Biochemist: The starting design is a 112-residue nanobody against a helix-turn-helix transcriptional regulator from Treponema sp.

Target: MQEAFQLFFEKTYIIVVPTFKDTLVHHHNMLHVFFGNGDLQLSAGEKDLCGNVIILENDIEHKAPDGEIAFFLFVDPTSHFAEVLREKFLKGEPAVAVNLSERNFDKASLTEDDIKKTVFDFAGEVQLSKLNLDERILQILHNVDSFKHLGARVSELAEKYSYSESYLTHLFKKETGIALKSYLLMRQFEYVWREVMKGRSLTEASMDAGFSSPSHFSDVCRKLTGISVTKVLESQKSQL

Nanobody: EVQLVESGGGLVQAGGSLRLSCVASGIKIKNKLIAWYRQPPGNERDWVATILKEFIMYADSVKGRFTVSRDNAKNTLYLQMNSLEPEDTATYYCWDNKNQIWGQGTLVTVSS

Co-folded model of the target and the binder:
């Protein structure tokens, strides 16, 4: 039987659960973290990397690592998670291999919660604190996560929630660990993905998400996730 | 002529499992958006899961309990349903997005 990928959207990263070796060639703005069942191997420039976790900085052209990939992450480069990856692991290098003790994943039973726990054990708390957030920031998160502010400009949100633009962007980043504009864009992308997977045309879904055109969406998608995900979505552009 | 034929429905106790099949003819399902929907008695059809090329997505209500798979050689889509609950009672439909074709459905009844 042929298996397929799953995507799970988190606040600072996207989880990809591959079910077969894939040659996702990446020219995009997201960092990658590959988690293997056993060692992964990747040639990156003139270095050969070997480890059960491989971390790549954004804008690095590469093929998928050799070995059994259990899952991998696309990490928002504006996020606290990206800062952790750069400071703890990359330390200025474009790529690094890391060895975690005794990680084996049963892909048949691997859950999103198992993956999130692994990410927490690997990098610590890299998502939002649910306690002690500013009440208006909590309201913004709730509405954005419910797709109620699709396509909104930061200025519109600032006015709606009685902030100056600069104060809102500063506070949002401080409270949540991710740039507001990047967070809004990720929710627009998630909306389009969900709608297309439910059978809506890319044209209708992208316009409802607040993109100016399907071409505008496709450019954004390519920058975030690369060519392969974009081509899948573009195959649904002309649903007649 | 495109046809989708579901099978595998029946009566099962809560906590049990069933595997549904959707056999396609007149199309190859390999690169198509094919979905499972369900219609609970007296309600609208609800989306359950989709496969499109190499990607799968599940409704939140079934994540972790249901698994979609595809056998391209048999041109068949499967829905493995585990840990069934009474609210999973519905007629389950396979849907081909391209041609807007529904199967006839297969009834799943989950008793307490």
């Amino acid at each position: 039987m042929q298996e397929a990928f799953q995507l799970f959207f988190e606040k600072t990263y996207i989880i990809v659960v591959p079910t077969f070796k894939d040659t996702l060639v990446h020219h995009h703005n997201m960092l990658h973290v590959f988690f293997g069942n056993g060692d992964l191997q990747l040639s990156a420039g003139e270095k050969d990397l070997c480890g059960n976790v491989i971390i790549l900085e954004n804008d690095i052209e590469h093929k998928a690592p050799d070995g059994e990939i259990a899952f991998f992450l696309f990490v928002d480069p504006t996020s606290h998670f990206a800062e952790v990856l750069r400071e703890k692991f990359l330390k200025g290098e474009p790529a690094v291999a890391v060895n975690l003790s005794e990680r084996n994943f049963d892909k048949a039973s691997l859950t999103e919660d198992d993956i999130k726990k692994t990410v927490f054990d690997f990098a610590g708390e890299v998502q939002l604190s649910k306690l002690n957030l500013d009440e208006r920031i909590l309201q913004i998160l709730h509405n954005v996560d419910s797709f109620k502010h699709l396509g909104a400009r930061v200025s519109e949100l600032a006015e709606k929630y009685s902030y100056s633009e600069s104060y809102l962007t500063h506070l949002f980043k401080k409270e949540t660990g991710i740039a507001l504009k990047s967070y809004l864009l990720m929710r627009q992308f998630e909306y389009v993905w969900r709608e297309v997977m439910k059978g809506r045309s890319l044209t209708e879904a992208s316009m409802d998400a607040g993109f100016s055109s399907p071409s505008h969406f496709s450019d954004v998608c390519r920058k975030l996730t690369g060519i392969s995900v974009t081509k899948v979505l573009e195959s649904q552009k002309s649903q007649l | 002529e495109v046809q989708l034929v579901e099978s595998g429905g029946g009566l099962v106790q809560a906590g049990g499992s069933l595997r549904l099949s959707c056999v396609a003819s007149g199309i190859k399902i390999k690169n198509k958006l094919i979905a499972w929907y369900r219609q609970p008695p007296g309600n609208e059809r609800d989306w359950v899961a989709t496969i499109l090329k190499e990607f799968i997505m599940y409704a939140d209500s079934v994540k972790g309990r249901f698994t979609v798979s595809r056998d391209n050689a048999k041109n068949t889509l499967y829905l493995q349903m585990n840990s069934l609950e009474p609210e999973d009672t519905a007629t389950y439909y396979c849907w081909d997005n391209k041609n807007q074709i529904w199967g006839q459905g297969t009834l799943v009844t989950v008793s307490s």

How does it sit?

Structural biologist: Mostly on CDR2. Numbering sequentially along each chain, its Glu54 and Ile56 pair backbones with the target's strand at Phe5, while its Leu52, Phe55 and Met57 cover a helical patch around target Trp193, Met197 and Val232. All structures and binding effects here are computed, not measured.

Biochemist: CDR2's Tyr58 rests on target Gln6. What is the expected effect of Y58G?

Structural biologist: It is expected to enhance binding, and this mutant becomes the working design. Gly58 only grazes target Arg194, but the pose shifts, adding hydrogen bonds from binder Asn31 and Lys53 to target Ser235 and Lys231. Removing the ring may let the nanobody settle differently.

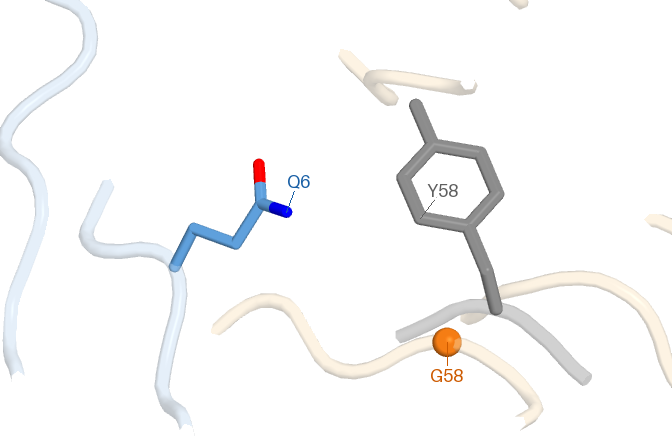
Y58G beside target Gln6, with the old side chain gray, the new residue orange and the target blue. Throughout, dashed lines are the polar contacts of just the one model drawn; the text follows the consensus of the predictions, so the two can differ.

Biochemist: CDR1's Leu33 touches target Met197 and Gln236. In CDR2, Lys53 meets target Lys231 and Val232, Glu54 meets Phe5, and Phe55 meets Trp193, Ile227 and Val232. Is L33Q+K53N+E54I+F55L predicted to be an improvement?

Structural biologist: Yes, a large one, and it becomes the working design. Gln33 hydrogen-bonds to the target backbone at Val196 and Met197; Asn53 does so at Lys231 and Val232, and also bonds to Gln2. Ile54 keeps the strand pairing and lies against target Glu3, Phe5, Lys231 and Val232, while Leu55 nestles among Phe5, Leu7, Trp193, Met197 and Val232. Amides plausibly suit the exposed backbone and aliphatic groups the greasy patch, though this mutant cannot apportion credit.

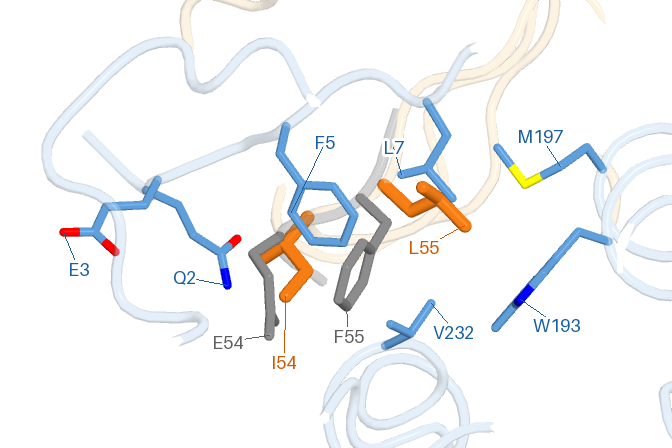
F55L and E54I with target Gln2, Glu3, Phe5, Leu7, Trp193, Met197 and Val232.

Biochemist: CDR3's Lys98 has no lasting target contact. Suppose K98Y is introduced: what happens?

Structural biologist: Probably little change in predicted binding, so Lys98 stays. The tyrosine finds no stable partner either, which likely explains it.

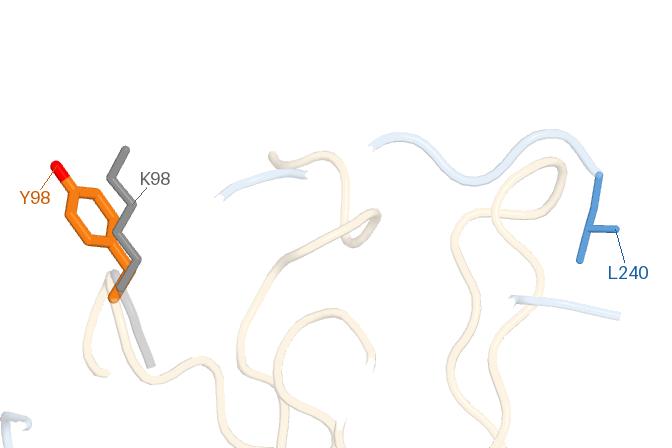
K98Y with target Leu240.

Biochemist: CDR2's Leu52 lies against target Met197, Val232 and Leu233. Does L52I enhance modelled binding?

Structural biologist: No, it is predicted to diminish it. Ile52 gains target Val196 but loses Val232. Branching nearer the backbone seems to fit less well, despite similar hydrophobicity.

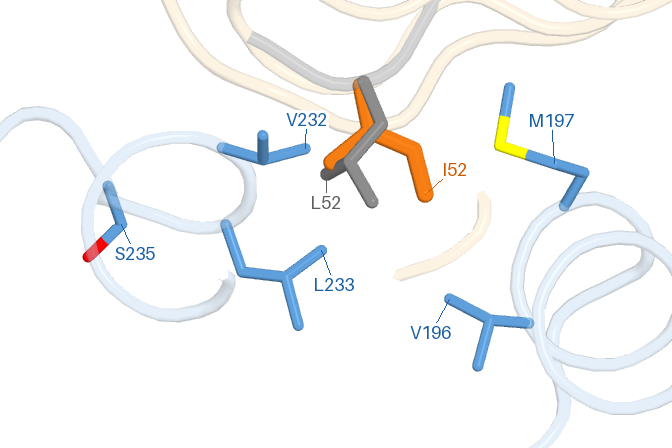
L52I with target Val196, Met197, Val232 and Leu233.

Biochemist: In CDR2, Ile51 grazes target Met197, Ile54 and Ile56 pair with the target strand, and Leu55 fills the hydrophobic patch. How does I51V+I54E+L55E+I56V rate for predicted affinity?

Structural biologist: Strongly negative, most likely. The nanobody adopts another pose, with Glu55 on target Leu131 and the other three making no consistent contact. Burying two carboxylates in the original patch would probably be costly.

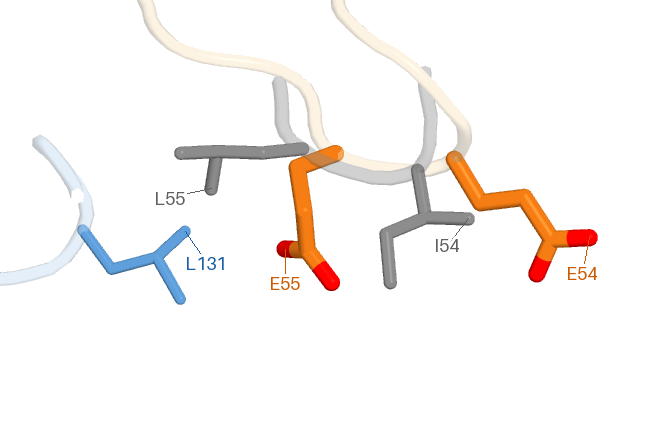
L55E and I54E with target Leu131, the old binder overlaid on the new pose.

Biochemist: CDR1's Asn31 contacts target Gln2 and Ser235, CDR2's Thr50 bonds to target Met197, Ile54 spans target Phe5 and Val232, and CDR3's Asn97 brushes target Gly199. Is N31R+T50I+I54R+N97D predicted to bind less well than the working design?

Structural biologist: Yes, its predicted binding is much weaker. No reliable pose emerges, so there are no new contacts to read. Losing Thr50's hydroxyl and putting a charge at 54 are both suspects.

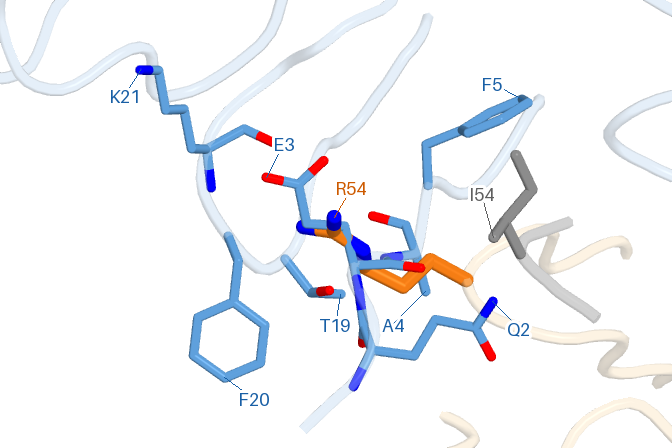
I54R overlaid on the working design's pose, with target Gln2, Glu3, Phe5 and Phe20.

Biochemist: N31G+N53S+I54T+K98L replaces both Asn31 and Asn53, which bond to target Gln2, plus Ile54 on target Phe5 and the unengaged Lys98. What is the expected effect?

Structural biologist: It is expected to diminish binding greatly, and the nanobody's placement becomes uncertain. Serine may be too short for Asn53's bonds, and threonine offers less nonpolar surface than isoleucine.

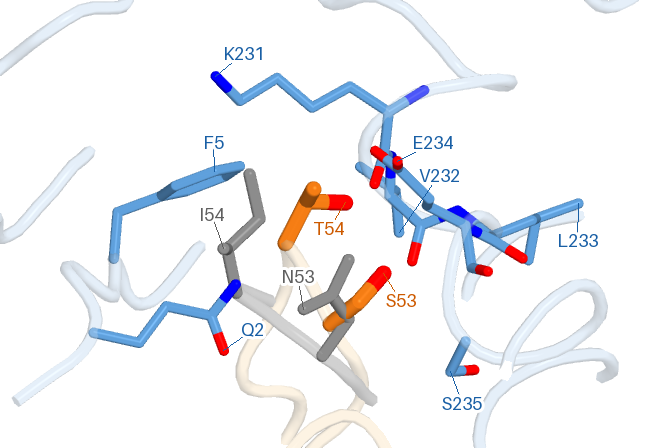
I54T and N53S overlaid on the working design's pose, with target Gln2, Phe5, Lys231 and Val232.

Biochemist: Binder Thr50 both touches target Met197 and hydrogen-bonds to its backbone. Is T50V alone predicted to be an improvement?

Structural biologist: No, a long step backward, with no dependable pose. Valine is nearly threonine's shape but lacks the hydroxyl, which suggests that this hydrogen bond is an anchor.

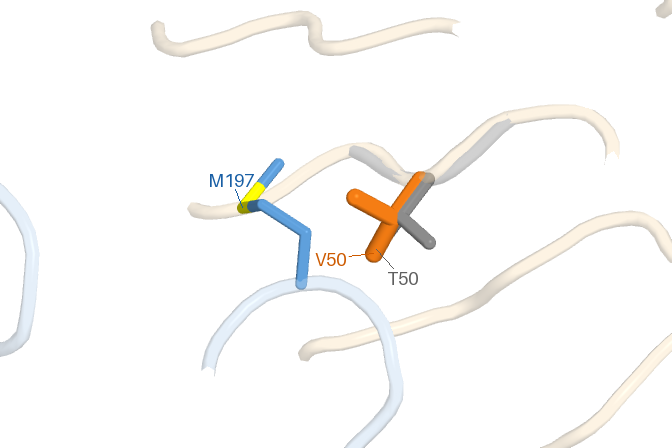
T50V overlaid on the working design's pose, with target Met197.

Biochemist: Suppose N31G+N53G+I54N+K98L is introduced, where Asn31 touches target Ser235, Asn53 and Ile54 hold target Lys231 and Val232, and Lys98 is free. What happens?

Structural biologist: Predicted binding weakens sharply, and the complex is poorly defined. Glycines cannot supply side-chain hydrogen bonds and may loosen the loops, while Asn54 puts a polar group at a largely nonpolar spot.

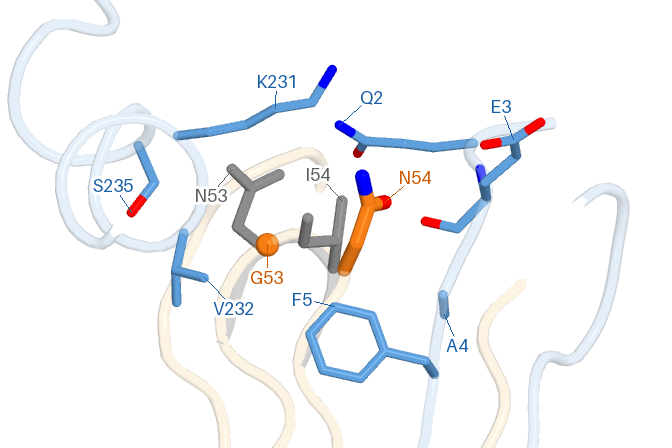
I54N and N53G overlaid on the working design's pose, with target Gln2, Phe5, Lys231 and Val232.

Biochemist: Binder Thr50 and Leu55 meet target Met197, Ile56 pairs with target Phe5 and Leu7, and CDR3's Trp95 covers target Gly199. Does T50V+L55G+I56L+W95H enhance computed binding?

Structural biologist: No, it is predicted to be greatly diminished, without a trustworthy pose. T50V does that by itself, and removing Leu55's side chain probably leaves a cavity. The other two replacements cannot be judged separately.

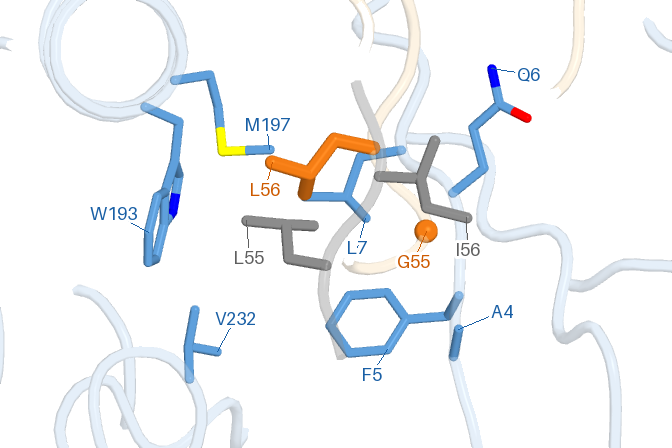
I56L and L55G overlaid on the working design's pose, with target Phe5, Gln6, Leu7 and Trp193.

Biochemist: Binder Gln33 and Asn53 bond to the backbone of the target helices, Asn31 bonds to target Gln2, and Ile54 leans on target Phe5. How does N31G+Q33L+N53S+I54T rate?

Structural biologist: Strongly negative for predicted affinity, with no clear docking. Three hydrogen-bonding amides disappear together, which may compound poorer packing at 54.

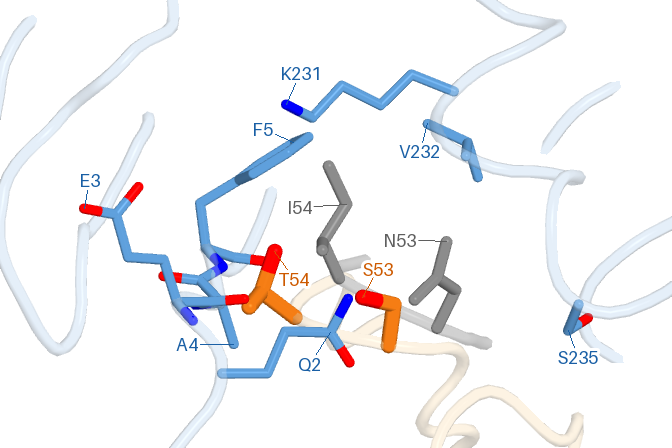
I54T and N53S overlaid on the working design's pose, with target Glu3, Phe5, Val232 and Ser235.

Biochemist: Binder Ile54 touches target Glu3, Phe5, Lys231 and Val232. Is the mutant with I54T alone expected to bind less well?

Structural biologist: Yes, it is expected to bind far less well, and no pose is convincing. The smaller, more polar threonine probably fails to bridge strand and helix. This replacement could by itself account for both earlier mutants that contain it.

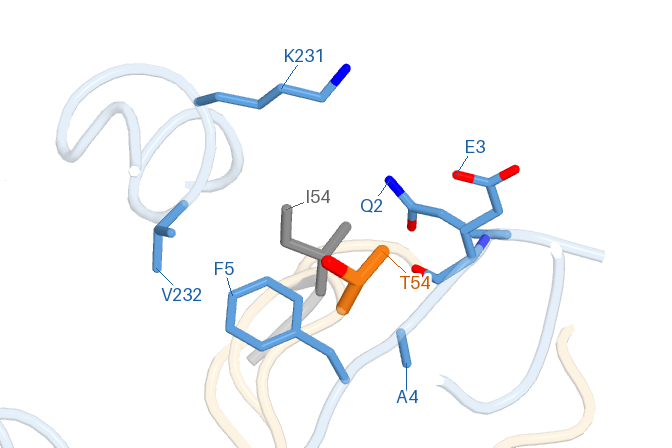
I54T overlaid on the working design's pose, with target Glu3, Phe5, Lys231 and Val232.

Biochemist: At that same bridge between target Phe5 and Val232, what is the expected effect of I54D?

Structural biologist: It is expected to diminish binding severely. Asp54 keeps the strand pairing and touches target Glu3 and Phe5, but loses Lys231 and Val232; binder Leu55 also lets go of Val232. Backbone pairing apparently cannot make up for lost packing against the helix.

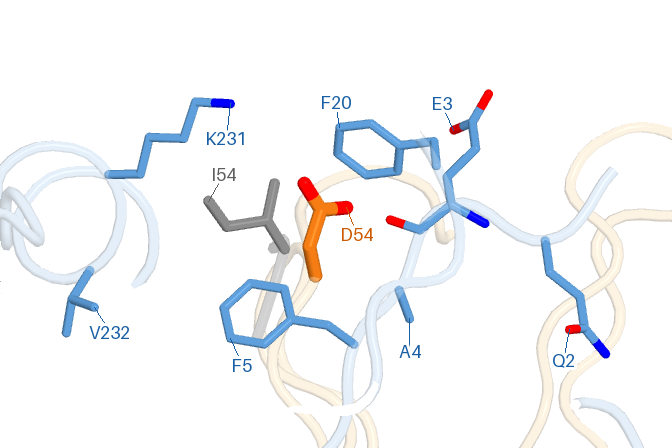
I54D with target Glu3, Phe5, Lys231 and Val232.

Biochemist: Binder Asn53 bonds to target Gln2 and the backbone of Lys231 and Val232. Is N53L predicted to improve on the working design?

Structural biologist: No, it is a large step backward. Leu53 touches target Val232 and Ser235 but makes none of those bonds, and binder Leu52 and Ile54 slip off target Leu233 and Lys231. The amide likely pins the loop to this helix.

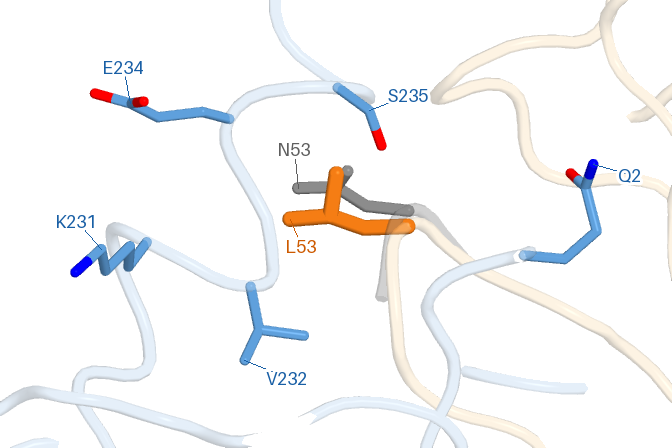
N53L with target Gln2, Lys231, Val232 and Ser235.

Biochemist: Binder Thr50 and Asn53 bond to target backbone, Ile51 skims target Met197, and Leu55 sits against target Trp193. Suppose T50E+I51F+N53L+L55F is introduced?

Structural biologist: Modelled binding weakens greatly, leaving the placement unresolved. N53L is damaging alone, and glutamate cannot donate Thr50's hydrogen bond. The starting design accommodates Phe55, so its share of the loss is unclear.

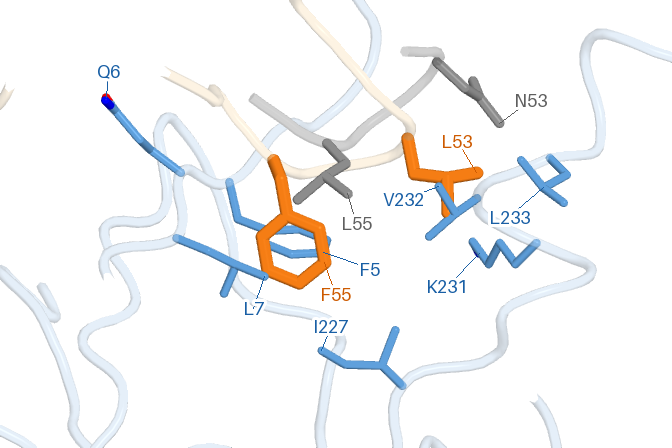
N53L and L55F overlaid on the working design's pose, with target Phe5, Leu7, Ile227 and Val232.

Biochemist: CDR2's Met57 lies across target Phe9, Trp193, Arg194 and Met197. T50I+N53T+L55W+M57I replaces it, those two backbone anchors and Leu55 in the hydrophobic patch. Is predicted binding enhanced?

Structural biologist: No, it is expected to be much diminished, with no credible pose. Ile50 lacks the hydroxyl, Thr53 may not reach its partners, and Trp55 may crowd the patch, but their effects cannot be separated.

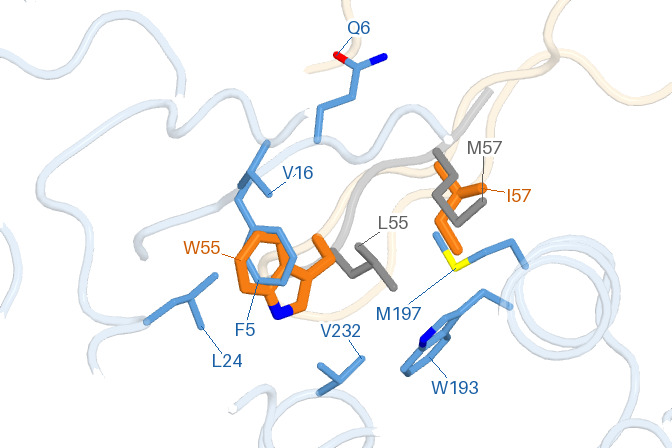
L55W and M57I overlaid on the working design's pose, with target Phe5, Trp193, Met197 and Val232.

Biochemist: Which design is best overall?

Structural biologist: The one carrying L33Q+K53N+E54I+F55L+Y58G, predicted to bind far better than the start, with a confidently modelled interface.

Final design: EVQLVESGGGLVQAGGSLRLSCVASGIKIKNKQIAWYRQPPGNERDWVATILNILIMGADSVKGRFTVSRDNAKNTLYLQMNSLEPEDTATYYCWDNKNQIWGQGTLVTVSS

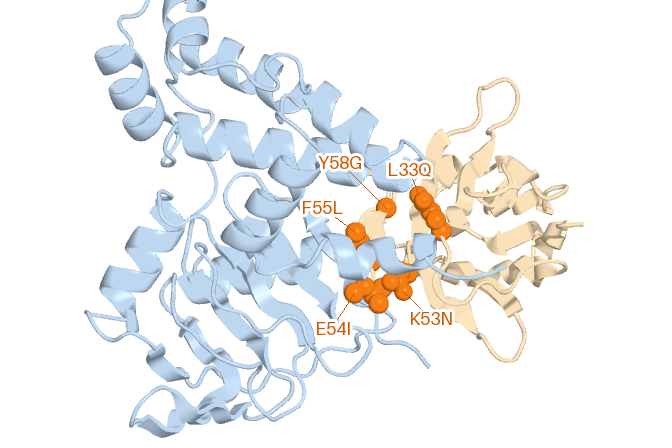
The final complex, target pale blue and binder pale orange, with side chains that differ from the start as orange spheres.

Biochemist: What does this target want from a binder?

Structural biologist: The predictions favor a CDR2 whose backbone at 54 and 56 pairs with target Phe5 and Leu7, while hydrophobic Leu52, Ile54, Leu55 and Met57 cover the patch between that strand and target Trp193, Met197 and Val232. Around this core they favor hydrogen-bond donors to the target backbone: binder Thr50, Asn53 and probably Gln33, which is never changed alone. Glycine is preferred to tyrosine at binder position 58, while 98 seems to matter little. They disfavor polar or charged side chains at 54, nonpolar ones at 50 or 53, and isoleucine at 52.